Target, a bacterial DUF4160 domain-containing protein: MPTVKNISSPYRFFFYSFDCNEPMHVHVQRERMACKFWLEPIALSKNHGFTSKELNTIREIIYNNRNKIVEAWHEHCGEASRSEN

Starting design, a 76-residue minibinder: NNNKPVPNMSFEELLEEFDYMAGKTEKAFKAFLKGATLEQLKFAYFHVKDMSSALPKLLARLIKAQIIIKEKELGQ

The predicted pose of the binder on its target:
Amino acid sequence: MPTVKNISSPYRFFFYSFDCNEPMHVHVQRERMACKFWLEPIALSKNHGFTSKELNTIREIIYNNRNKIVEAWHEHCGEASRSEN
Amino acid sequence: NNNKPVPNMSFEELLEEFDYMAGKTEKAFKAFLKGATLEQLKFAYFHVKDMSSALPKLLARLIKAQIIIKEKELGQ
Repeated sequence: MPTVKNISSPYRFFFYSFDCNEPMHVHVQRERMACKFWLEPIALSKNHGFTSKELNTIREIIYNNRNKIVEAWHEHCGEASRSEN
Repeated sequence: NNNKPVPNMSFEELLEEFDYMAGKTEKAFKAFLKGATLEQLKFAYFHVKDMSSALPKLLARLIKAQIIIKEKELGQ
């Protein structure tokens, strides 16, 4: 399960192995709280347990790190998932 | 870490094991789900519900089935 590295925050940003056939998104988790954000455009998909204030903070972190998160998505889901032999 | 009983896993550990088990046989995945608590199953279900791809849809269906089983057991 790849985690997006070098984001200074209390939240984990990560992808599942089965995410790659979906529109670009990122999973966010802290303790028992989790949410999902689309990346094109940045928008909340679903939320479990985060407050509106926390979701606004997470949205700003995603906005400020969008290029890093998008690059991590393509590294996870990119040319490796399309390998043909 | 893979030796820890599923009910003793933190939610963070649970999601890592869930992603790992999602790549295994359906039989192995079902066995993993049987070991999880109702709260853990609902947390995992959140992450795959409403997804459009074939594998997440299957995972969601299997998790939901186990939730129903556990709810019936607790309702006794």

The site combines target strands, carrying Arg12, Ala34, Lys46 and His48, with loops carrying Met1, Tyr16, Phe18, Glu22 and Arg32. The binder meets it with helices 1, 3 and 4 and the loop between the last two. All structures and binding effects here are model predictions, and experiments might show otherwise. Each round makes replacements in the parent, the best binder so far.

## Round 1

The replacements are phenylalanine 43 to aspartate and phenylalanine 46 to serine, in helix 3. Phe43 rests on target Arg32, Ala34 and His48, and Phe46 on target Ala34, Cys35 and Lys46 through His48. For predicted binding, the pair is highly detrimental. No reliable pose emerges, probably because small polar groups cannot cover this strand surface.

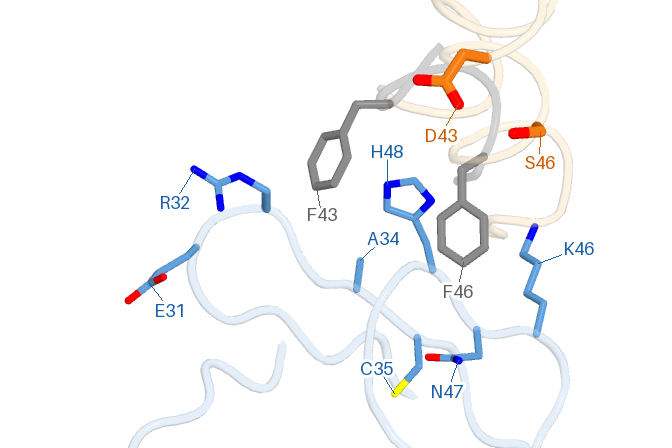
Asp43 and Ser46 overlaid on the parent pose near target Arg32, Ala34 and His48, with old side chains gray, new ones orange and target residues blue. Only one of the repeated predictions is pictured each time, with dashes for its possible hydrogen bonds; the description keeps to bonds found in a majority of the models.

## Round 2

Proline 56, which touches target Phe18 from helix 4, goes to isoleucine. The modeled complex is strongly destabilized. Ile56 still reaches that ring, but binder Met51 no longer does. Proline's rigidity may hold the preceding loop in position.

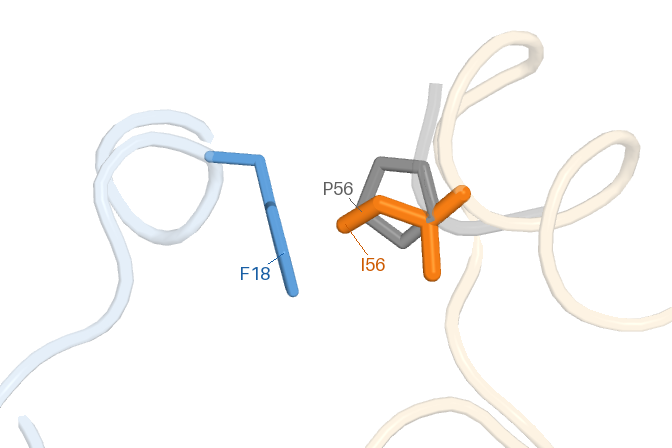
Proline 56 to isoleucine, beside target Phe18.

## Round 3

The replacements are glutamate 16 to glutamine and lysine 49 to aspartate. Glu16, in helix 1, touches target Met1 and forms a salt bridge with Arg12; Lys49, in the loop, makes a backbone hydrogen bond to target Lys46. Predicted recognition is far better, and this variant becomes the parent.

Gln16 keeps only the Met1 contact. Asp49 forms a salt bridge with target Lys46, and binder Asp50 now pairs with target Lys36 and Lys46. Trading positive for negative charge beside these lysines is a plausible cause, though this round cannot separate the replacements.

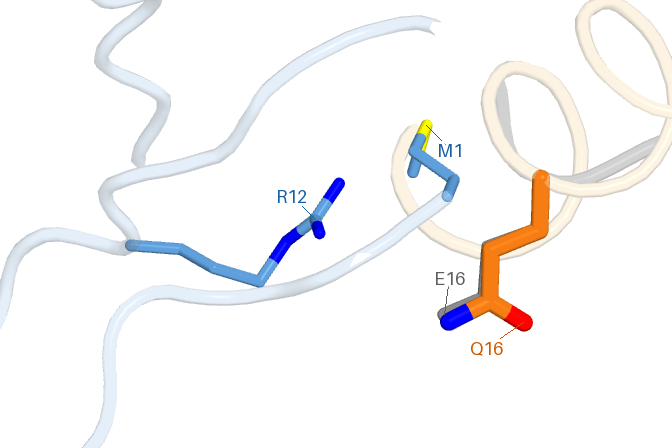
Glutamate 16 to glutamine, with target Met1 and Arg12.

## Round 4

Phenylalanine 46 goes to leucine and methionine 51 to histidine. Phe46 covers the target strands, while Met51 lies against target Phe18 and Glu22. The variant is expected to associate much less readily than the parent. His51 retains both contacts and adds a hydrogen bond to target Asp19. Leu46 keeps a backbone bond to target Lys46 but packs only against His48, so lost coverage may outweigh the new bond.

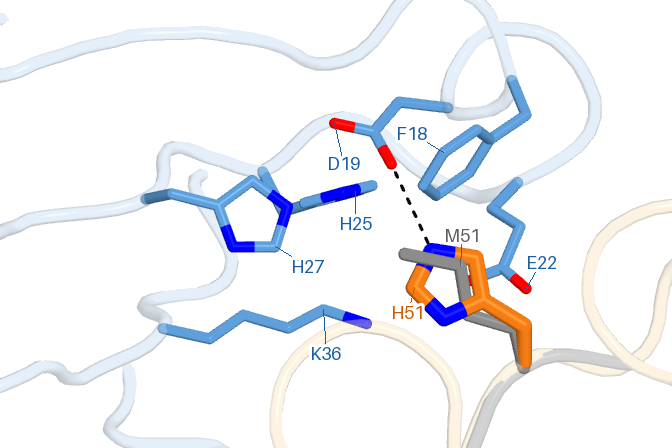
Methionine 51 to histidine, near target Phe18, Asp19 and Glu22.

## Round 5

In helix 1, leucine 15 goes to tyrosine and glutamine 16 to phenylalanine. Both touch target Met1, and Leu15 also meets target Phe14. Predicted affinity suffers a large loss. The model cannot place the binder with confidence; adjacent rings may crowd the target's N-terminus.

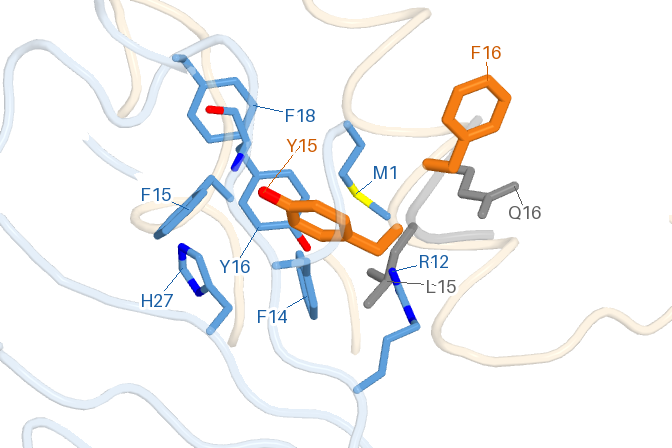
Tyr15 and Phe16 overlaid on the parent pose, near target Met1, Arg12 and Phe14.

## Round 6

Serine 53 goes to alanine. This loop serine hydrogen-bonds to the backbone of target Asn21, and to target Glu22 through both its side chain and backbone. The replacement is very harmful to computed binding, and the pose becomes uncertain. Since only a hydroxyl is removed, its hydrogen bonds probably anchor the loop.

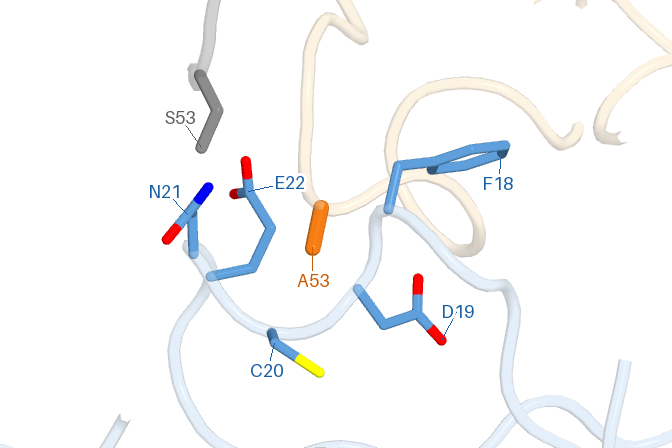
Serine 53 to alanine, overlaid on the parent pose beside target Asn21 and Glu22.

## Round 7

Phenylalanine 46, on the strands around target Ala34, goes to tyrosine, and serine 53, bonded to target Asn21 and Glu22, goes to arginine. In the model, the complex is severely destabilized and has no dependable arrangement. Arginine could complement target Glu22 but probably cannot reproduce serine's short-range bonds. That loss might suffice, leaving tyrosine's effect unknown.

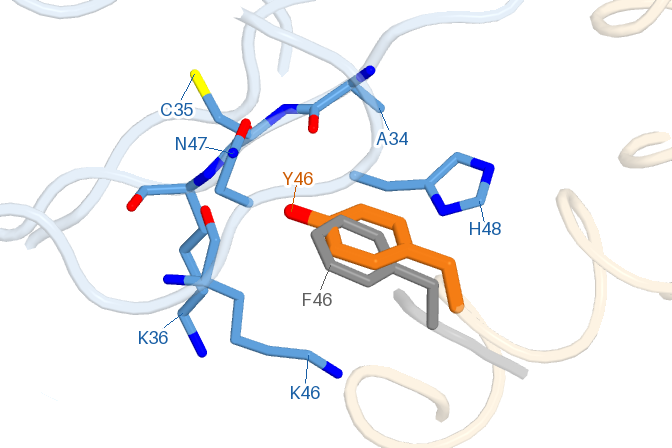
Phenylalanine 46 to tyrosine, among target Ala34, Cys35, Lys46 and His48.

## Round 8

The replacements are phenylalanine 11 to glycine and aspartate 19 to phenylalanine, in helix 1. Phe11 leans on target Glu31 and Arg32; Asp19 hydrogen-bonds to target Ser17 and the Met1 backbone. Recognition is predicted to be far poorer, with no convincing pose. Glycine removes a packing surface and may loosen the helix, while phenylalanine cannot supply aspartate's bonds.

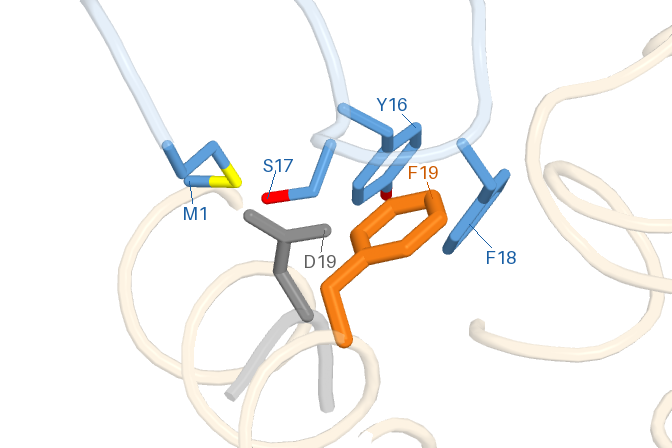
Aspartate 19 to phenylalanine, overlaid on the parent pose by target Met1, Tyr16 and Ser17.

## Round 9

Phenylalanine 11 goes to histidine and phenylalanine 43 to isoleucine. Both original rings contact target Arg32. The variant should associate far less readily, according to the model, and its placement is unresolved. Smaller or more polar side chains may fit less well along the arginine.

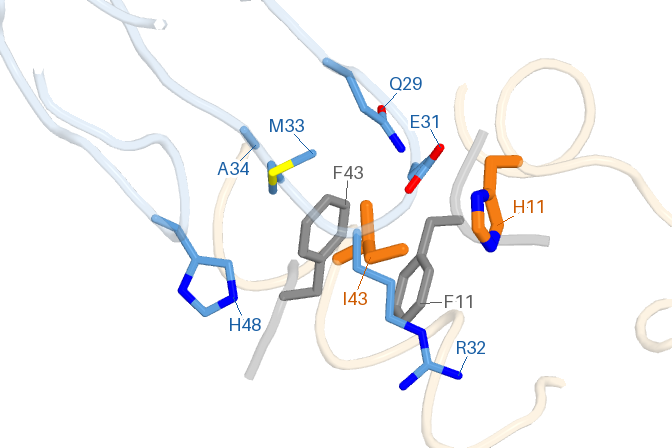
His11 and Ile43, near target Glu31, Arg32, Ala34 and His48.

## Round 10

Phenylalanine 46 goes to methionine and serine 53 to alanine, altering contacts with the target strands and target Glu22, respectively. Computed affinity falls sharply, and no trustworthy pose results. Ala53 does this alone in round 6, so little can be learned about methionine.

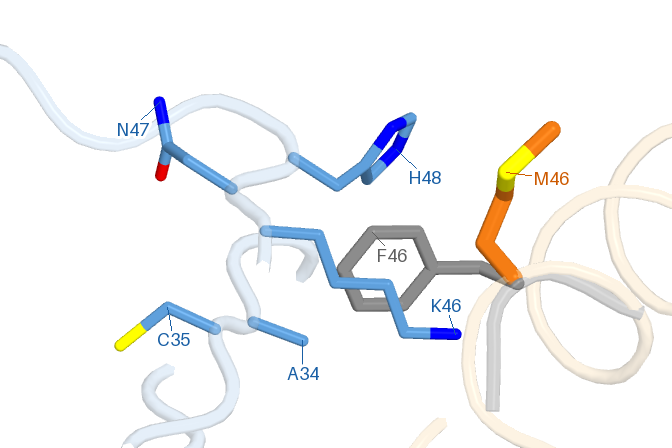
Phenylalanine 46 to methionine, overlaid on the parent pose near target Ala34, Lys46 and His48.

## Round 11

Leucine 15, against target Met1 and Phe14, goes to glutamate, and alanine 22, against target Phe18, goes to tyrosine. As far as predicted binding goes, the pair is very damaging. The binder's position is uncertain. A charge among nonpolar neighbors and a ring in alanine's space could each be responsible.

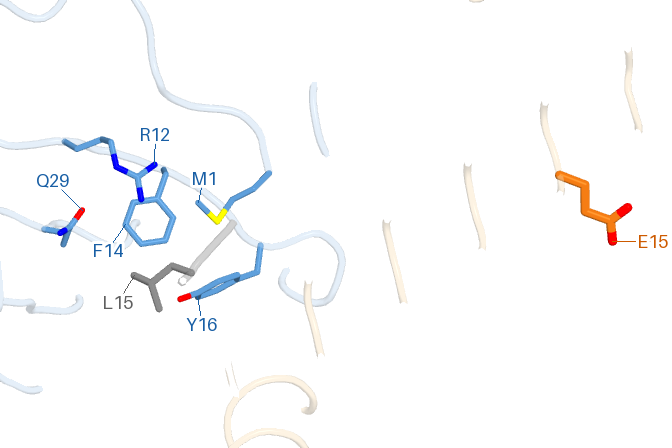
Leucine 15 to glutamate, overlaid on the parent pose by target Met1, Arg12 and Phe14.

## Round 12

Glutamate 12 goes to alanine and leucine 15 to phenylalanine. Glu12 forms a salt bridge with target Arg12, and Leu15 contacts target Met1 and Phe14. When modeled, the complex is much less stable. Ala12 loses the bridge and only grazes the target, while Phe15 lies against target Tyr16. Binder Asp19 loses packing with target Met1, and Ser53 its backbone bond to target Glu22, suggesting a shift across the interface.

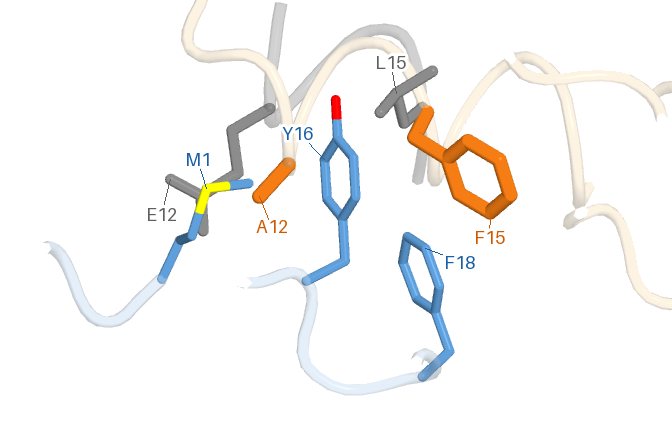
Ala12 and Phe15 near target Met1, Tyr16 and Phe18, with the parent overlaid on the new pose.

## Round 13

Phenylalanine 46, on the target strands, goes to methionine, and methionine 51, against target Phe18 and Glu22, goes to glutamate. Modeled recognition is much poorer, without a credible pose. Glu51 may repel target Glu22, and Met46 lacks a ring's flat face; their shares cannot be separated.

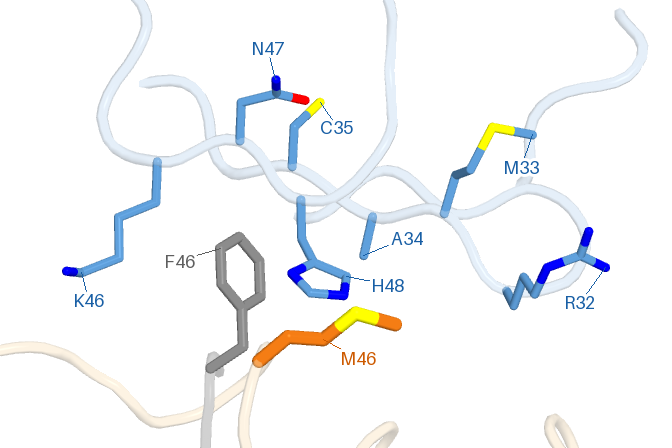
Phenylalanine 46 to methionine, with target Ala34, Cys35, Lys46 and His48.

## Round 14

Histidine 47 goes to glutamine. From helix 3, the histidine touches and hydrogen-bonds to target Tyr16. The variant is predicted to associate more readily and becomes the parent, carrying Gln16 and Asp49 forward. Gln47 makes the same contacts, so they do not explain the gain. Its flexible amide may allow better bond geometry.

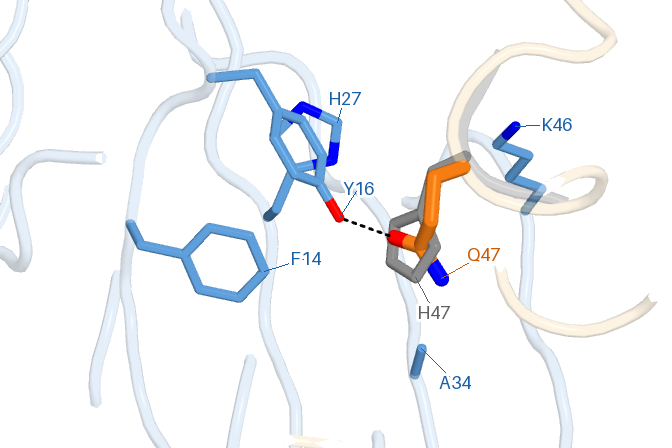
Histidine 47 to glutamine, near target Phe14, Tyr16 and His27.

## Round 15

Glutamate 12 goes to alanine and phenylalanine 43 to leucine. Glu12 pairs with target Arg12, and Phe43 spans target Gln29, Arg32, Met33, Ala34 and His48. The result is a large loss of predicted affinity. Both new residues merely brush the target, and binder Phe46 loses target Cys35. The shorter side chains probably leave gaps, besides giving up the salt bridge.

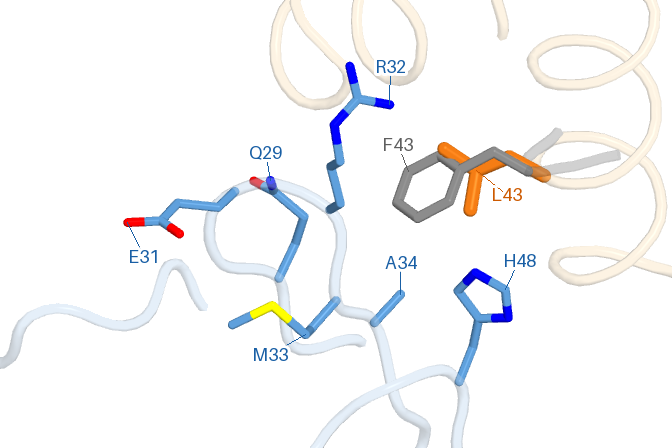
Phenylalanine 43 to leucine, near target Arg32, Ala34 and His48.

## Round 16

Glutamine 16, which touches target Met1, goes back to glutamate. For computed binding, the replacement is about neutral, and the parent keeps Gln16. The salt bridge to target Arg12 returns, while binder Asp19 loses its bond to the target Met1 backbone, perhaps an even exchange. This points to Asp49 as the likely source of the gain in round 3.

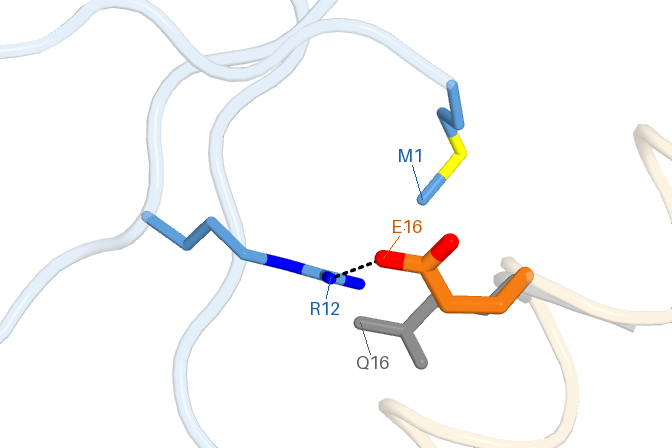
Glutamine 16 to glutamate, with target Met1 and Arg12.

## Round 17

Phenylalanine 43, spread across target Arg32, Ala34 and His48, goes to tryptophan. Serine 52, whose backbone bonds to target Glu22, goes to aspartate. The predicted complex is greatly weakened. Trp43 makes only glancing contacts, Asp52 keeps the backbone bond but brings like charges together, and binder Glu12 loses its bridge to target Arg12. Excess bulk and repulsion may both contribute.

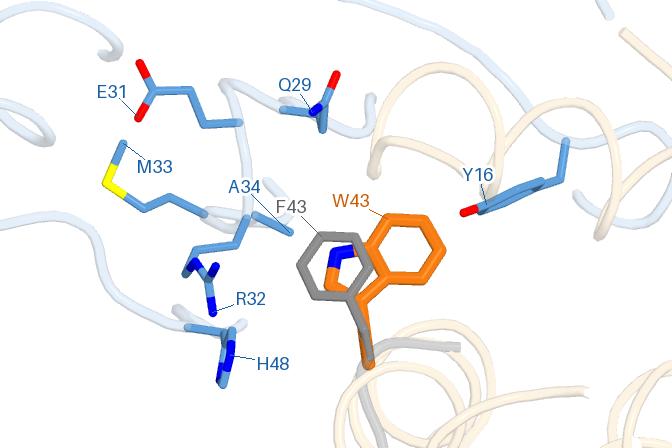
Phenylalanine 43 to tryptophan, among target Tyr16, Gln29, Arg32, Ala34 and His48.

## What the target wants

The best design overall: NNNKPVPNMSFEELLQEFDYMAGKTEKAFKAFLKGATLEQLKFAYFQVDDMSSALPKLLARLIKAQIIIKEKELGQ

It carries Gln16, Gln47 and Asp49, and is predicted to bind far better than the start, with a confidently modeled interface.

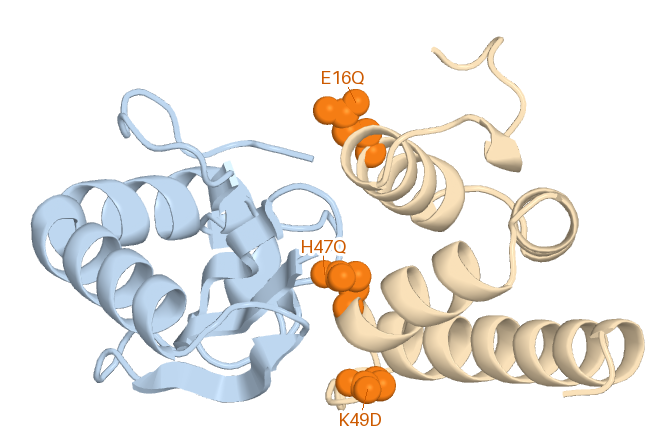
The final complex, with the target pale blue, the binder pale orange and side chains that differ from the start as orange spheres.

The predictions favor a binder loop matched to local charge: Asp49 and Asp50 facing target Lys36 and Lys46, and the small hydroxyl of Ser53 at target Asn21 and Glu22. They prefer glutamine to histidine at binder position 47, against target Tyr16, and proline to isoleucine at 56, beside target Phe18. Binder position 16 accepts glutamine or glutamate.

With less certainty, because these positions change only in pairs, they favor keeping the binder's phenylalanines at 11, 43 and 46, nonpolar Leu15, Ala22 and Met51, and the acids Glu12 and Asp19. They discourage shrinking those rings, adding bulk at binder positions 15, 22 or 43, and placing acids at 51 or 52, next to target Glu22.